Binder design against a PEGA domain-containing protein

The target is a PEGA domain-containing protein from Xanthocytophaga.

Target sequence: MATPITISAFSDSGWVKVYINGDKVLHGSGTATIELDNGIHFLTYFVQGLPGDNYSVAIVDPPAELWAVKGNLKLNHTTGQHGITI

Starting binder sequence: QEKFDFDFNLEFGLGLSSENFRKAIQELQRRLEENDIILTPEETKVFVQLVLILMVTDEKEDEKFDFKLFAAVEKSPNFQKIVDIVFDYFDQQ

All structures and binding effects here are computed predictions, not experimental measurements.

1. Q: How does V56N, in a binder loop, affect the starting design? A: Predicted affinity falls. V56 hydrogen-bonds through its backbone to target K17. Asparagine could in principle do the same, but the mutant cannot be placed confidently, so the cause is unclear. The starting design remains the incumbent.

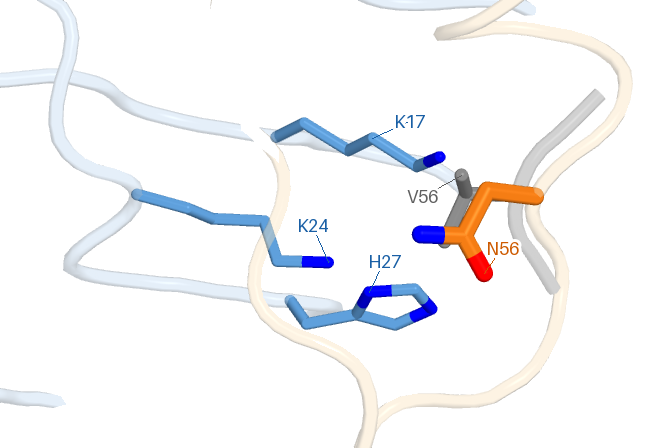
V56N is shown near target K17, K24 and H27, with the old side chain gray, the new one orange and target residues blue. The close-ups each come from a single predicted structure, whose polar contacts are dashed; the text counts only contacts that most of the models share.

2. Q: What does E74L do in binder helix 4? A: Computed binding goes down. E74 hydrogen-bonds to target Q81, which a leucine side chain cannot do. With no reliable model of this complex, that loss is only a possible explanation.

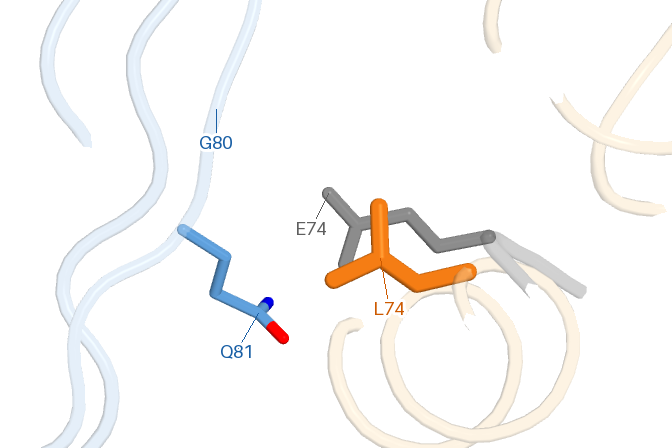
E74L is shown with target G80 and Q81.

3. Q: How do the loop replacements E63I and F65Q fare together? A: Predicted affinity is lower. Binder E63 forms salt bridges with target K17 and K24 and hydrogen-bonds to Y19, while binder F65 rests against target Y19, G22, T44 and F46. Removing a charge and making a hydrophobic contact polar could each hurt, but the mutant's position is uncertain.

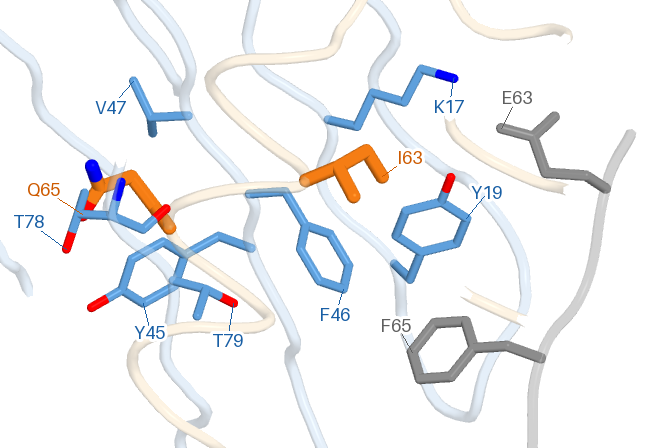
E63I and F65Q are overlaid on the earlier pose, near target K17, Y19 and F46.

4. Q: What follows from E74Y? A: Predicted affinity is about the same, and the incumbent stays. The tyrosine lies against target G80 instead of bonding to Q81. Binder F70 gains contact with target T44, while binder F67 loses target G22. The Q81 bond thus appears dispensable, perhaps because a flat ring offers compensating packing that leucine does not.

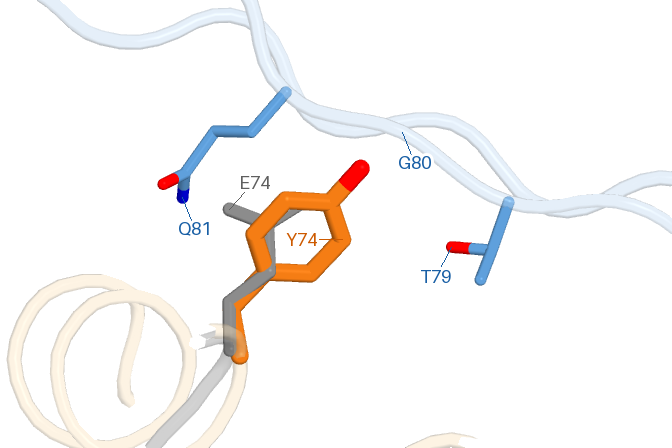
E74Y is shown with target T79, G80 and Q81.

5. Q: What is the effect of L50E in binder helix 3? A: Predicted affinity falls sharply. L50 sits against target F46, and the mutant finds no dependable binding position. A charge is probably costly to bury against this aromatic ring.

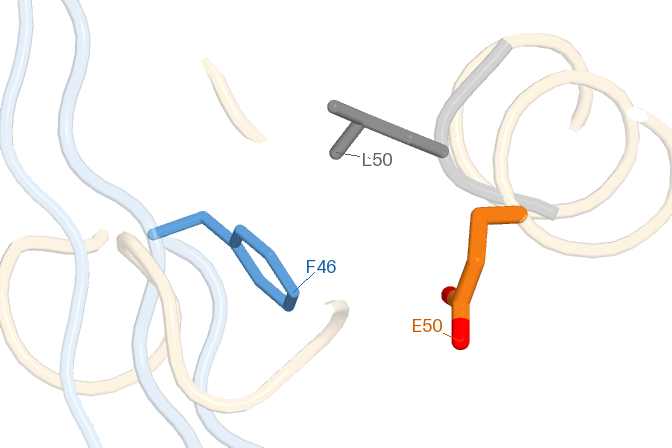
L50E is overlaid on the earlier pose beside target F46.

6. Q: How does F65I with F87Y, in helix 5, compare? A: Computed binding is essentially unchanged, so neither is kept. I65 preserves the old packing and the backbone-to-backbone hydrogen bond with target G22, suggesting that a ring is unnecessary here. Y87 keeps target Q48 and H77 but loses W15 and F46, and binder E74 lets go of target Q81.

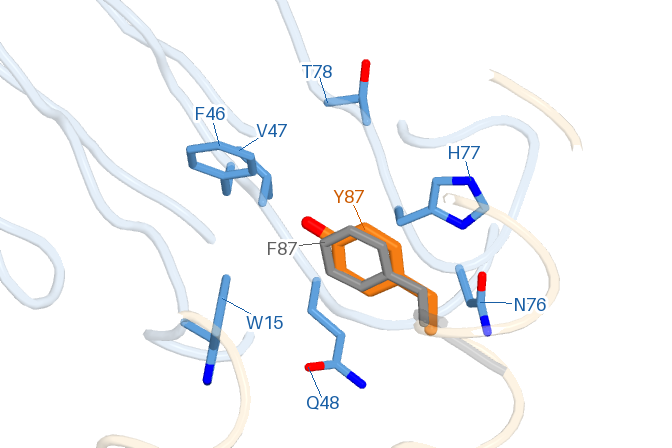
F87Y is shown with target W15, F46, Q48 and H77.

7. Q: What happens with E59M and E74D? A: Computed binding goes down steeply. Binder loop residue E59 leans on target H27, and methionine removes its charge. The shorter D74 may not reach target Q81, although that bond has already seemed optional. The complex is too uncertain to blame either replacement.

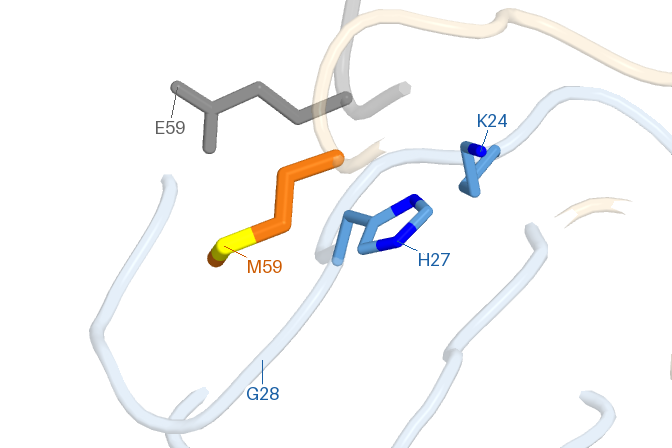
E59M is shown with target K24, H27 and G28.

8. Q: What comes of combining K64F, E74K, F79I and D88F? A: Predicted affinity is much lower. Phenylalanines can form neither the salt bridge from binder loop residue K64 to target D23 nor the side-chain hydrogen bond from D88, in helix 5, to target N76. Binder position 74 reverses charge, while F79 has no steady target contact to lose. The polar losses are plausible causes, but no trustworthy pose emerges.

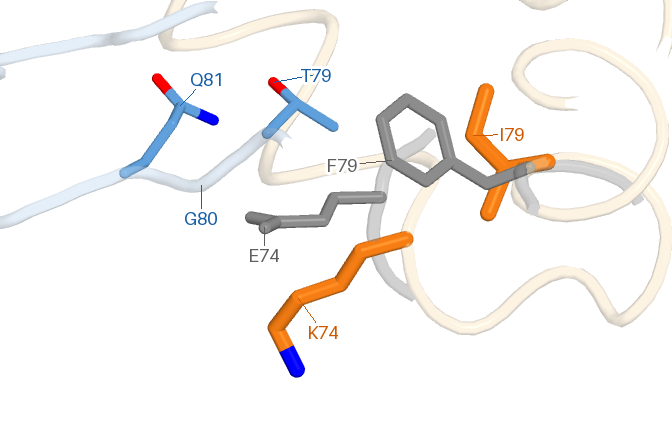
E74K and F79I are overlaid on the earlier pose, near target T79, G80 and Q81.

9. Q: How do F79H and D84Q, both in helix 5, perform? A: Predicted affinity falls. Binder D84 hydrogen-bonds to target H77, and the longer, neutral glutamine may fit less well. Histidine at binder position 79 could also disturb the binder's own packing. Both ideas are tentative because the mutant's placement is unresolved.

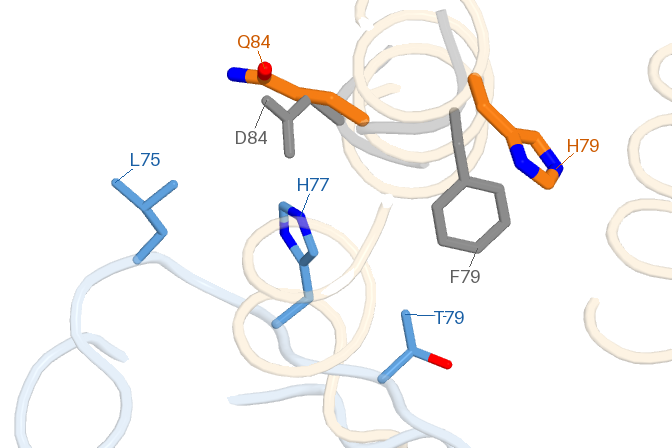
D84Q and F79H are overlaid on the earlier pose, near target L75, H77 and T79.

10. Q: What do V56I, E63R, K64Y and F67Q do together? A: Computed binding goes far down, with no reliable pose. R63 would bring a positive charge toward target K17 and K24, and Y64 cannot form a salt bridge with target D23. Q67 removes a helix 4 ring that touches target N21, G22 and F42. These seem likelier causes than the conservative V56I, though none is isolated.

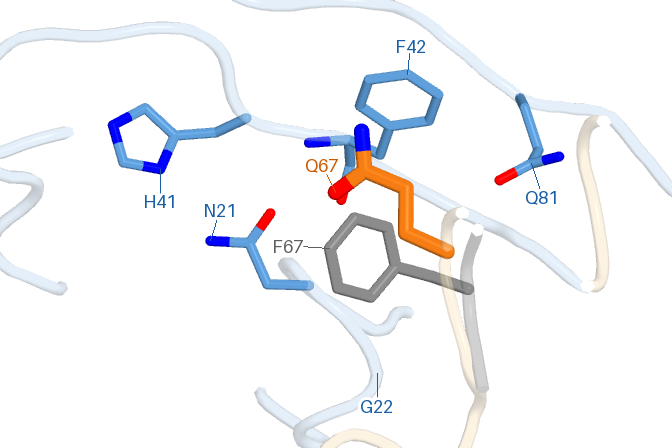
F67Q is overlaid on the earlier pose, near target N21, G22 and F42.

11. Q: What does F67P do by itself? A: Predicted affinity rises greatly, and this mutant becomes the incumbent. Proline retains the contacts with target N21, G22 and F42 and adds a backbone hydrogen bond to Q81, which binder E74 releases. Binder K68 now meets target F42, and binder F87 meets target T79. Proline is well tolerated at the start of a helix, and its compact, rigid ring may let helix 4 settle closer.

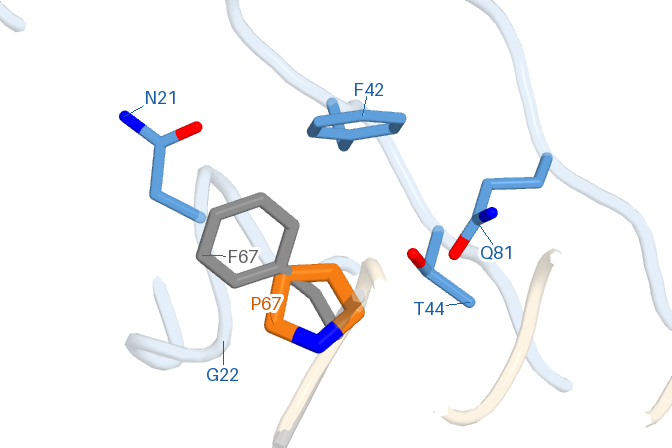
F67P is shown with target N21, G22, F42, T44 and Q81.

12. Q: What results from adding L50I, V56N, F65I and Q80E? A: Predicted affinity is higher, and all four join the incumbent. I50 still touches target F46, N56 keeps the backbone bond to target K17, and I65 preserves its predecessor's contacts. In helix 5, Q80 only grazes target H77, and E80 has no lasting contact. Binder F70 spreads onto target T44, G80 and Q81, while binder T57 loses its bond to target H27 and binder F87 leaves target T79. The broader F70 packing may explain the gain, but no single replacement earns the credit. V56N, unfavorable alone, is tolerable in this company.

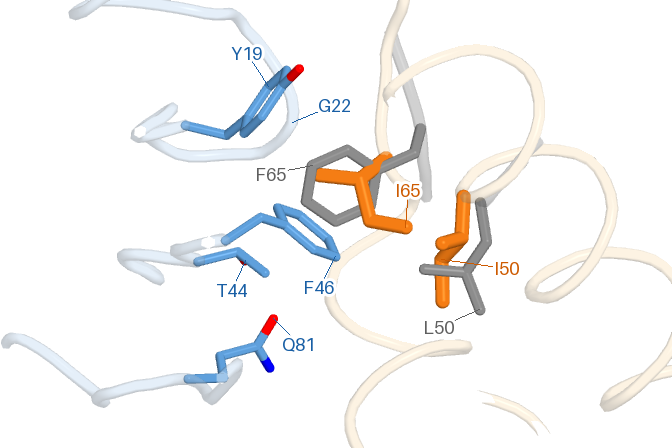
F65I and L50I are shown with target Y19, G22, T44, F46 and Q81.

13. Q: How does the incumbent respond to T57D and F87Y? A: Predicted affinity is far lower. Binder loop position 57 just brushes target H27 before and after, and Y87 meets target Q48 and H77 as F87 does. The contacts do not explain the drop. F87Y was part of a neutral pair earlier, which points toward T57D, but the surrounding sequence differs.

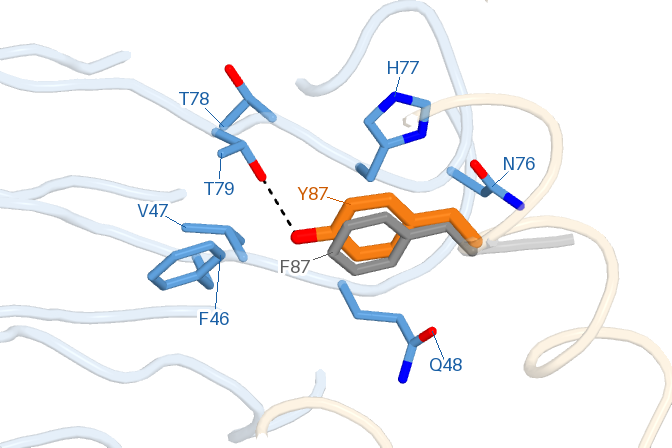
F87Y is shown with target F46, Q48, H77 and T79.

14. Q: What about E63F with V83T? A: Computed binding goes down heavily. F63 only skims target Y19 and G22, giving up both salt bridges and the Y19 hydrogen bond, and binder I65 loses packing on target G22 and T44. In helix 5, T83 turns a faint contact with target H77 into a hydrogen bond, but binder D84 loses its own bond there. Removing the acid beside two target lysines is the likelier cause.

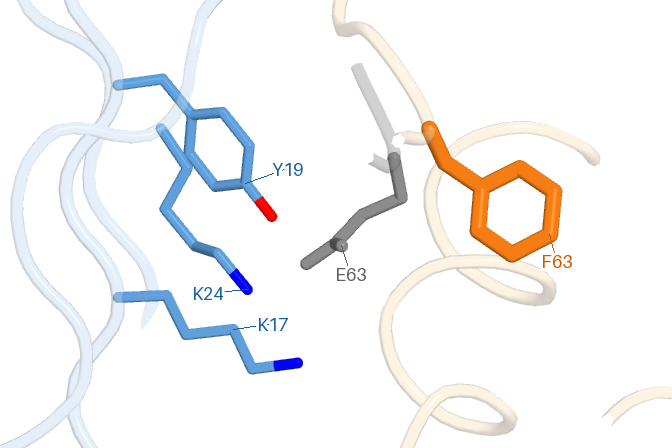
E63F is shown with target K17, Y19 and K24.

15. Q: What is the outcome of F90I in helix 5? A: Predicted affinity falls a long way. Both side chains make only marginal contact with target Q48, so the interface offers no explanation. The ring may instead support the binder's own structure.

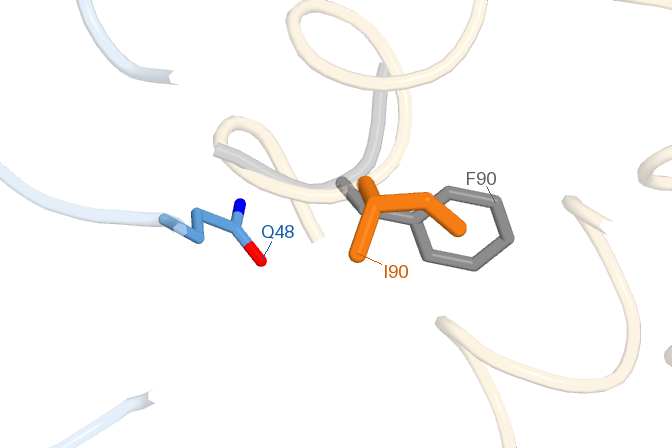
F90I is shown beside target Q48.

16. Q: How do the loop replacements E61S and E63D fare? A: Predicted affinity rises, and both enter the incumbent. S61 hydrogen-bonds to target K24, which E61 scarcely touches by this stage. D63 loses the salt bridge to target K17 but keeps the one to K24 and the hydrogen bond to Y19. Binder T57 regains its backbone bond to target H27, while binder I65 loses packing on target G22. Shorter side chains may seat the loop better, although their separate effects are unknown.

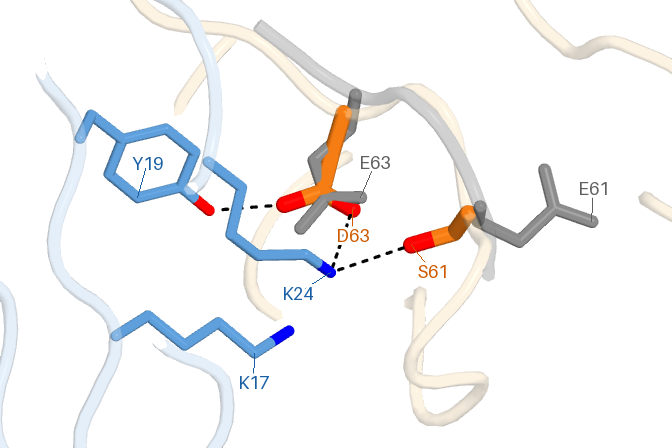
E63D and E61S are shown with target K17, Y19 and K24.

The best design overall carries L50I, V56N, E61S, E63D, F65I, F67P and Q80E. Its interface is modelled with confidence, and its predicted affinity is much higher than that of the starting design.

Final binder sequence: QEKFDFDFNLEFGLGLSSENFRKAIQELQRRLEENDIILTPEETKVFVQIVLILMNTDEKSDDKIDPKLFAAVEKSPNFEKIVDIVFDYFDQQ

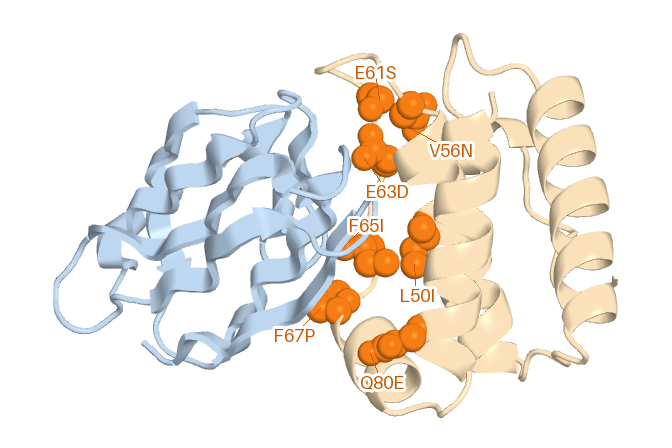
The final complex shows the target in pale blue, the binder in pale orange and the changed side chains as orange spheres.

The predictions favor hydrophobic cover for the target strands around Y19, T44 and F46, supplied by binder I50, I53, I65 and F70, with L54 on target W15. Binder position 65 needs no ring, but a charge at 50 is disfavored. Proline at binder position 67, beside target N21, F42 and Q81, is the only single replacement that raises predicted affinity.

In the binder loop, the predictions favor an acid at 63 facing target Y19 and K24, paired with a small hydrogen-bonding residue at 61. Every mutant lacking that acid fares worse, as does every mutant lacking binder K64, the partner of target D23, though all carry other replacements. Backbone bonds to target K17, G22 and H27 also appear worth preserving.

On helix 5, the favored design keeps binder D84 bonded to target H77, D88 bonded to target N76, and F87 against target Q48 and H77. The predictions caution against T57D with F87Y, and against trading binder F90 for isoleucine even though it hardly meets the target.